# Side-chain requirements at the interface of a minibinder and a lipocalin-family protein

The surface covered by the binder comprised a set of β-strands, a largely hydrophobic helical patch and several neighbouring loops. It belonged to a lipocalin/cytosolic fatty-acid binding domain-containing protein from Chironomini. All structures and binding effects described here were computed predictions, not measurements.

Target sequence: MEKFLNKKYKLDKCENLDEFLMEMGMNSITRKIAKTLTTTLQLTKKSDGTYSLNSTILVFSTSQKFTLGVGKDLTTTDGRKVNNIFYIEGNKLIEKQIGERTLIIEREFFDDHLIAKATFSDSNIICTSVCKALPD

Starting 80-residue minibinder: SNVNFDLLWMRVNVLATGLAYIEGKMSADDAGREMIRSLMKFAREKSKDEQRYYFEGILQVFRKEPKLVEAIKREFAKAQ

Predicted structure:
């Protein structure tokens, strides 16, 4: 994972996004808007070993800070009460939002691209995103 | 998507509300209230500085809609 830190990845294409967002409870108007948004992702690490997953949608940025293997209780914006935990397996960052329905997000980092897959544990819908690495 | 879904939810709800206002389907007061409700669902556990960062971003998006800007400012003040 170390060689992929600080690299920025911009969304290029997505499969099953509409179906996934519908399953998440998003209405048709908001799904239309969601499909037009420009997004970027970056993983960073502090000297104390904590990680930050930095996300941008248009002009808004947020950072999600975490320690590997350490769960955090939170309520998602769509109202799910979850224990959110991150793991690293080689070049994969695995996020589990453990709750009534567990959401699993796998992000596989490569030098020139990133593949993200999001799925609920009780669903056969897999939202697959391919992102291109941006120049440093 | 490779994106923080919490940020996505807040962004799409704010934009959809803004479109409803521009199309005459919502009053400025109702739109401002709904936008700040969406912001606070996303940012309720974030710092006051972070909440202000997002609030200022929403104002910038709708800066050409003076009645909506005033409603957003009023509703944010109530949420503090």
């Amino acid at each position: 994972m170390e060689k992929f830190l600080n690299k920025k990845y911009k969304l290029d294409k997505c499969e099953n996004l509409d179906e996934f967002l519908m399953e998440m409870g998003m209405n048709s108007i908001t799904r239309k808007i969601a499909k037009t948004l420009t997004t970027t992702l970056q993983l960073t690490k502090k000297s104390d070993g904590t990680y930050s997953l930095n996300s941008t949608i248009l002009v808004f940025s947020t950072s999600q800070k975490f320690t590997l293997g350490v769960g955090k209780d939170l309520t998602t914006t769509d109202g799910r009460k979850v224990n959110n935990i991150f793991y690293i397996e080689g070049n994969k960052l695995i996020e589990k939002q453990i709750g009534e329905r567990t959401l699993i997000i796998e992000r596989e980092f490569f030098d020139d691209h990133l593949i993200a897959k999001a799925t609920f544990s009780d669903s056969n819908i897999i939202c697959t995103s391919v992102c291109k690495a941006l120049p440093d | 998507s490779n994106v923080n879904f919490d940020l996505l939810w807040m962004r799409v709800n704010v934009l959809a509300t803004g479109l409803a206002y521009i199309e005459g389907k919502m009053s400025a007061d109702d739109a401002g209230r709904e936008m700040i409700r969406s912001l606070m669902k996303f940012a309720r556990e974030k710092s006051k500085d972070e909440q202000r960062y997002y609030f200022e971003g929403i104002l910038q998006v709708f800066r050409k809609e003076p009645k909506l800007v005033e409603a957003i400012k009023r509703e944010f003040a109530k949420a503090q």

The binder's N-terminal loop lay against the target's strands, its first helix supplied most of the hydrophobic contacts, and its third helix met the segment around target Phe60. Each trial was made from the running best, initially the starting design, and compared with it.

## The start of the first helix

In trial 1, F5S/I58L sent predicted binding sharply downward. Binder Phe5 had occupied a hydrophobic pocket formed by target Phe20, Met24, Leu103, Ile105 and Ala118, while binder Ile58, in the third helix, had rested on target Phe60. The variant could not be placed reliably on the target. A small, polar serine would probably fill that pocket poorly, although the two changes were not tested separately.

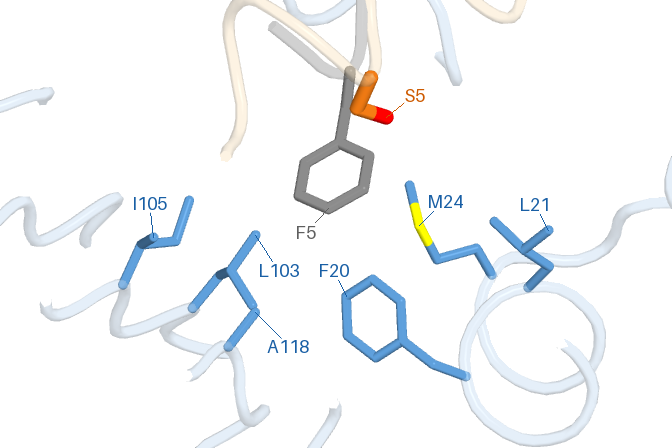
F5S beside target Phe20, Met24, Leu103 and Ile105, with the old side chain in gray, the new in orange and target residues in blue. Only one of the repeated predictions is pictured each time, with dashes for its possible hydrogen bonds; the text counts only contacts that most of the models share.

Trial 2 concerned D6L, with which predicted binding worsened greatly. Binder Asp6 had lain against target Thr76 and Thr77, hydrogen bonding to both the backbone and side chain of Thr77. With leucine, no dependable bound arrangement emerged. These bonds, which leucine's side chain cannot make, apparently outweighed any repulsion from the nearby target Asp78.

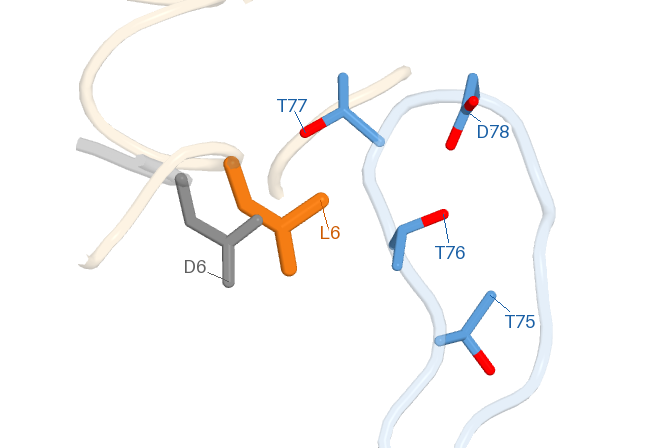
D6L beside target Thr76, Thr77 and Asp78.

## The periphery near target Thr62

Following F42H/G57M in trial 3, the binder was predicted to bind far more weakly. Binder Phe42, in the second helix, had only grazed target Thr62 and Thr77, as Gly57 in the third helix had grazed target Phe60. The variant's position was uncertain, and such marginal contacts did not explain the loss. Either change might have disturbed the packing of the binder's own helices.

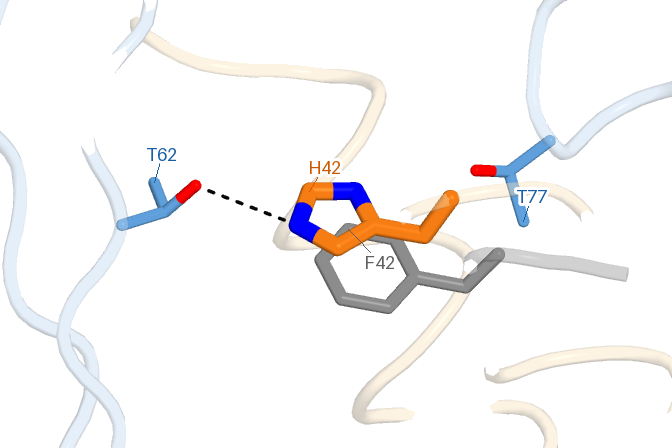
F42H near target Thr62 and Thr77.

Computed against the running best, K46T in trial 4 was strongly negative for binding. Lys46, in a binder loop, had made only glancing contact with target Thr62, and the threonine variant gave no trustworthy complex. The contacts left this unexplained, though a β-branched residue may have suited the loop's shape poorly.

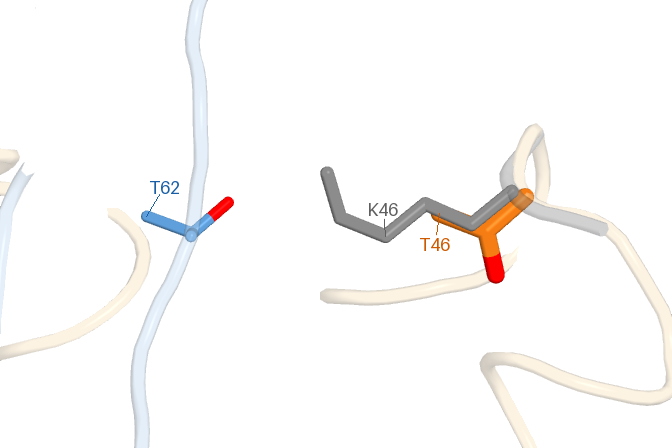
K46T near target Thr62.

## The target's helical patch and its surroundings

In trial 5, L7Y/V12M was modelled as highly unfavorable for binding. In the binder's first helix, Leu7 had contacted target Ile57, Phe60 and Thr62, and Val12 had nestled among target Met26, Thr30, Ile33 and Ala34. No convincing binding mode remained. Both replacements were larger, suggesting crowding at one or both sites.

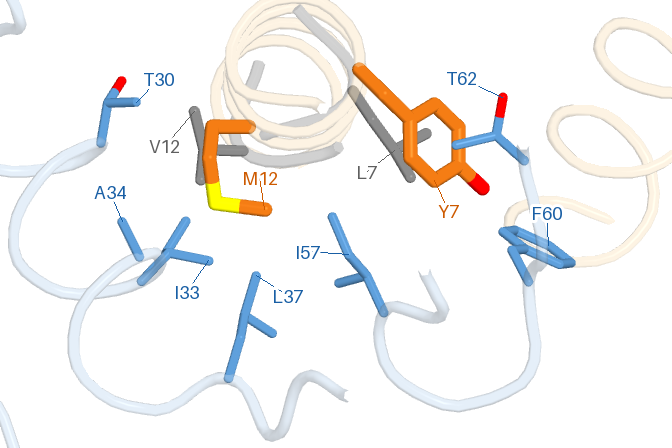
L7Y/V12M among target Thr30, Ile33, Ala34, Ile57, Phe60 and Thr62.

Under N2Y/V12Y, in trial 6, predicted binding was severely impaired. Binder Asn2 had hydrogen bonded to target Thr39 and touched target Leu41 and Cys131; the contacts of the two tyrosines could not be established. This second loss with a larger residue at binder position 12 was consistent with limited room against the target's helix, but neither trial isolated that position.

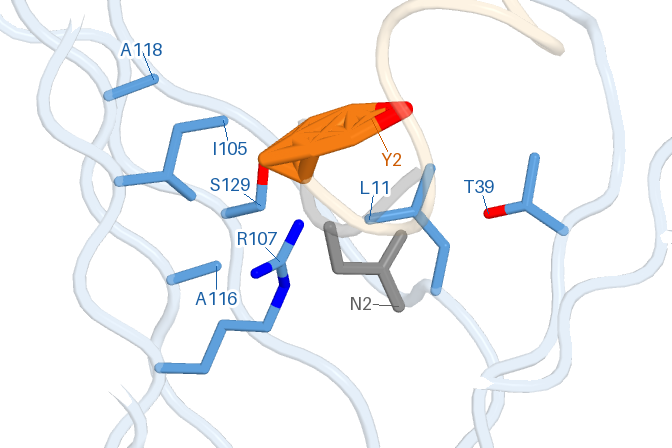
N2Y near target Leu11, Thr39, Arg107 and Ser129.

For L15F/A16G in trial 7, the predicted direction of binding was steeply downward. Further along the first helix, binder Leu15 had leaned on target Ile33, and binder Ala16 had brushed target Ile29, Thr30 and Ile33. The resulting complex was poorly defined. The aromatic ring may have fitted badly, or the flexible glycine may have destabilized the helix.

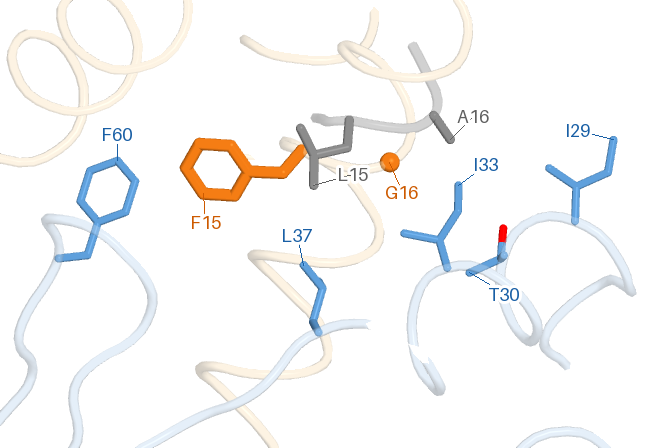
L15F/A16G beside target Ile29, Thr30, Ile33 and Leu37.

Trial 8 examined W9M, and computed binding became much worse. Binder Trp9 had bridged two parts of the target, Met24, Gly25 and Met26 on one side and Thr77 and Asp78 on the other. The methionine variant found no reliable placement. Hydrophobicity alone thus seemed insufficient, perhaps because a thin, flexible chain could not cover the same surface as the broad indole ring.

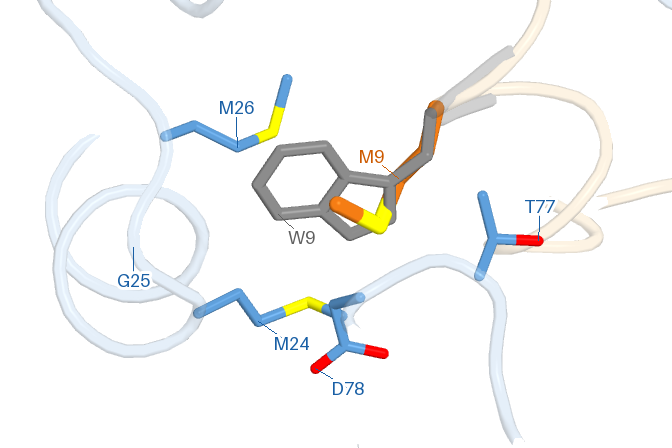
W9M among target Met24, Gly25, Met26, Thr77 and Asp78.

## The target's Phe60 loop and strand surface

After G57R in trial 9, the design was expected to bind more weakly. Where binder Gly57 had scarcely reached target Phe60, arginine lay against it, so added contact brought no benefit. Together with trial 3, this suggested that a long side chain was awkward here, and arginine also placed a charge beside a nonpolar surface.

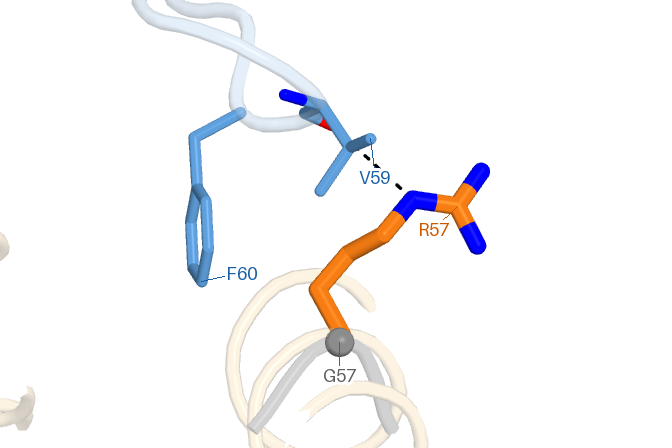
G57R beside target Val59 and Phe60.

Relative to the running best, V3F in trial 10 was computed to be positive for binding. Binder Val3 had touched target Thr39, whereas Phe3 lay against target Ile105, Ala116, Lys117, Ala118, Cys127 and Ser129, and its backbone hydrogen bonded to target Arg107. The ring probably filled a space over the strands that valine could not reach.

The neighbouring residues also adjusted. Binder Asn2 exchanged its side-chain bond to target Thr39 for one from its backbone, gained bonds to the backbones of target Thr40 and Thr56, and left target Cys131, while binder Asn4 left target Thr62. V3F was carried forward into the new running best.

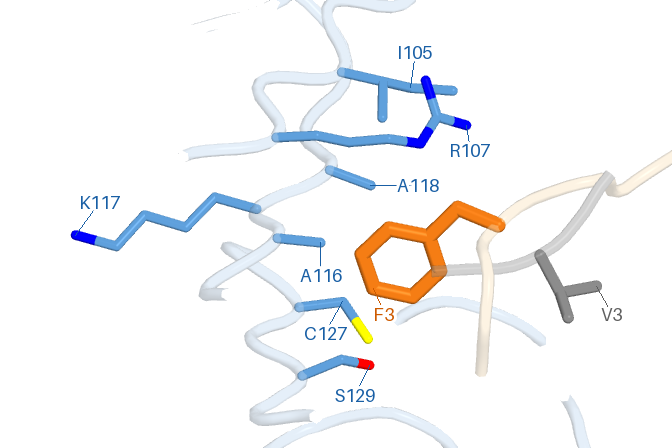
V3F among target Ile105, Arg107, Ala116, Ala118, Cys127 and Ser129.

## The third helix and its preceding loop

In trial 11, D49E had no appreciable effect on predicted binding. Neither aspartate nor the longer glutamate at this third-helix position made persistent contact with the target, and the charge was unchanged. The change was not retained.

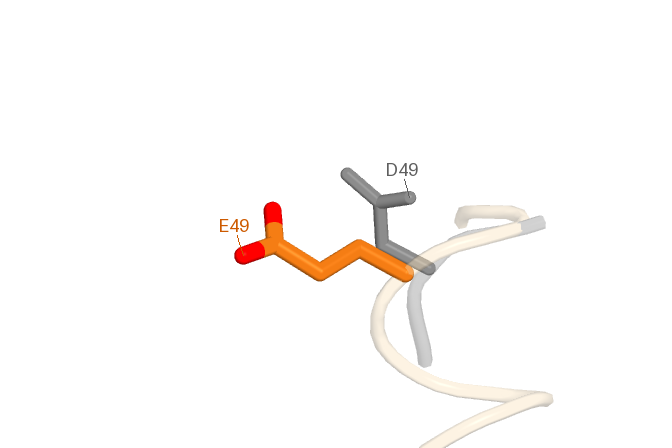
D49E, with no target residue close enough to be drawn.

Predicted binding under R44A, in trial 12, was essentially preserved. In the running best, binder Arg44 had only skimmed target Thr75, and alanine made no lasting contact. The long, charged side chain therefore appeared to contribute little, although the running best kept it.

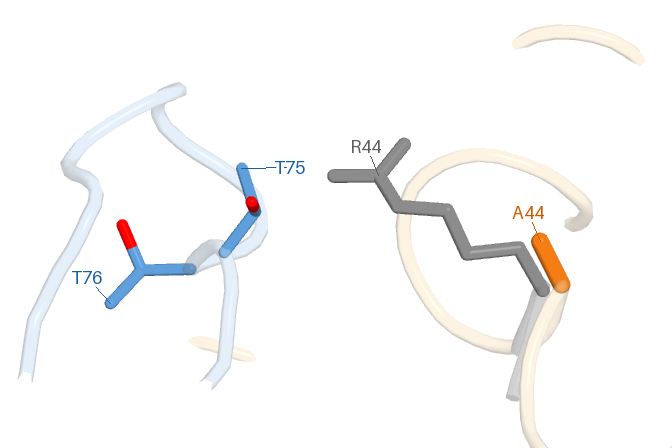
R44A near target Thr75 and Thr76.

With M10L/Y53E in trial 13, modelled binding moved far downward. Binder Leu10 touched target Phe60 as methionine had, but Glu53 had no stable contact to replace the hydrogen bond from binder Tyr53 to the backbone of target Ser61. Binder Asn2 also lost target Thr39, and binder Tyr54 lost target Phe60. New contacts from binder Leu7 to target Ser55 and Thr56, and from binder Arg11 to target Leu37, did not compensate. Removal of Tyr53 was a plausible cause, but could not be separated from M10L.

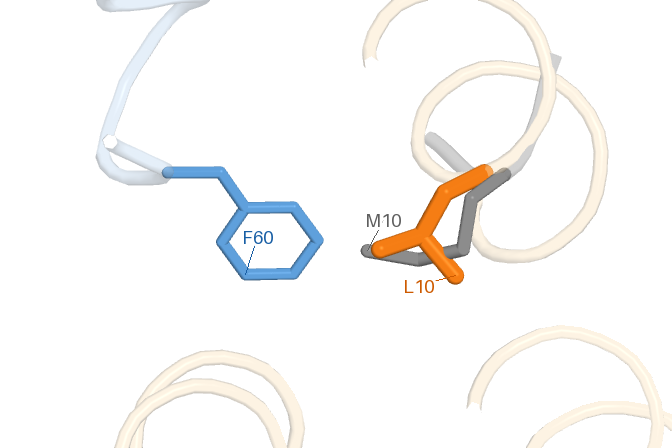
M10L beside target Phe60.

## The N-terminal loop and first helix

Trial 14 introduced N4H, which worsened predicted binding. Binder Asn4 had rested on target Ser55, and histidine reached target Thr62 as well. Binder Phe3 gained target Leu11 and Leu17, and binder Asn2 regained target Cys131. However, the backbone hydrogen bonds from binder Ser1 to target Ser129 and from binder Asn2 to target Thr39 disappeared. The bulkier ring may have shifted the loop, trading well-aligned bonds for less useful packing.

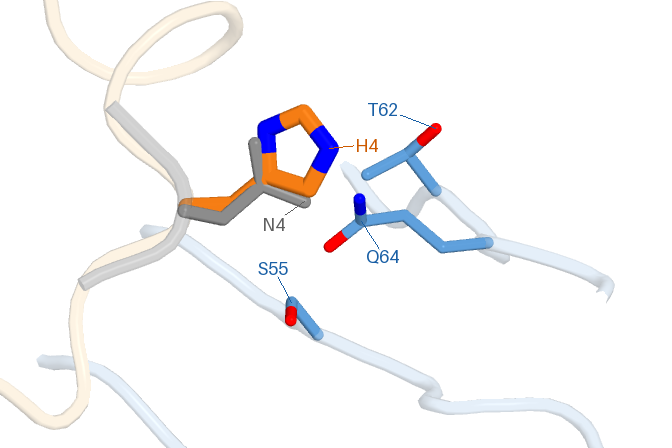
N4H beside target Ser55, Thr62 and Gln64.

Following D6N/W9V in trial 15, the design was predicted to bind much less strongly. Binder Asp6 and Trp9 had jointly engaged the target loop around Thr77, and the variant had no well-determined position. Valine offers much less surface than tryptophan, so the loss agreed with trial 8. Whether asparagine alone could replace Asp6 remained unknown.

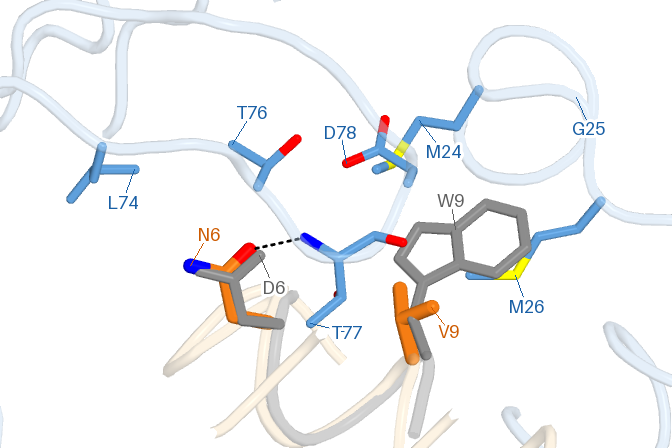
D6N/W9V near target Met24, Met26, Thr76, Thr77 and Asp78.

Computed against the running best, M10F/R11V in trial 16 was strongly positive for binding. Binder Phe10 kept methionine's contact with target Phe60, and binder Val11 kept arginine's contacts with target Ile57 and Phe60. Elsewhere, binder Phe3 gained target Cys14, binder Leu7 gained target Ser55 and Thr56, and binder Tyr54 lost target Phe60.

The same shifts at Leu7 and Tyr54 had accompanied the loss in trial 13, so they were unlikely to explain the gain alone. More plausibly, an aromatic partner for target Phe60, the replacement of a charged side chain by a compact nonpolar one, or both, better matched this hydrophobic surface. The two changes were retained together.

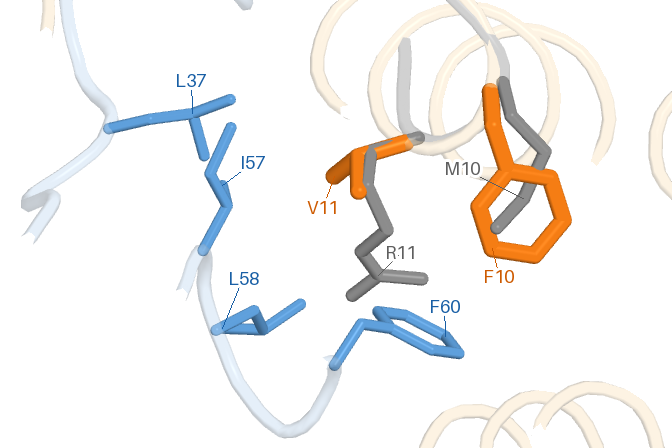
M10F/R11V beside target Leu37, Ile57, Leu58 and Phe60.

## The interface as a whole

The best design overall, V3F/M10F/R11V, had a confidently modelled interface and was predicted to bind far better than the starting design.

Final sequence: SNFNFDLLWFVVNVLATGLAYIEGKMSADDAGREMIRSLMKFAREKSKDEQRYYFEGILQVFRKEPKLVEAIKREFAKAQ

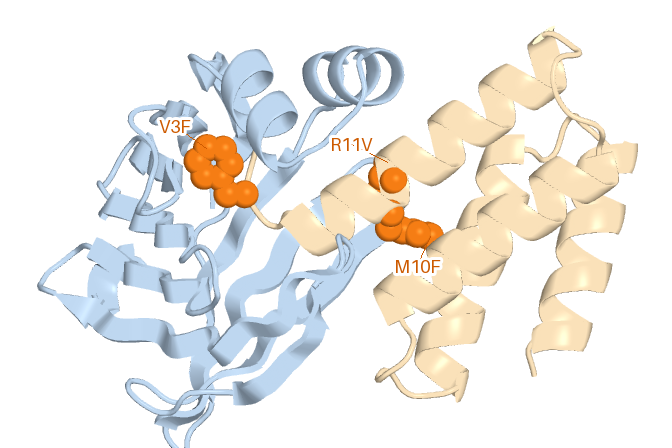
The whole final complex, with the target in pale blue, the binder in pale orange and the side chains that differ from the start as orange spheres.

The predictions favored a hydrophobic interface carried by the binder's N-terminal loop and first helix. Aromatic side chains suited binder position 3 over the strands and position 9 between target Met24 and Asp78. Paired changes suggested, less directly, phenylalanine at position 5 in the pocket by target Phe20, phenylalanine and valine at positions 10 and 11 against target Phe60, and aliphatic residues of the original size at positions 7, 12 and 15.

Among the binder's polar residues, the predictions favored Asp6 bonded to target Thr77, a compact Asn4 that left the loop's backbone bonds intact, and probably Tyr53 reaching the backbone of target Ser61. Positions 44 and 49 tolerated the changes tried. By the same predictions, the changes to avoid were shrinking the aromatic anchors, making position 6 nonpolar, adding bulk at positions 4, 57 and probably 12, and placing threonine at position 46, despite how little that position touched the target.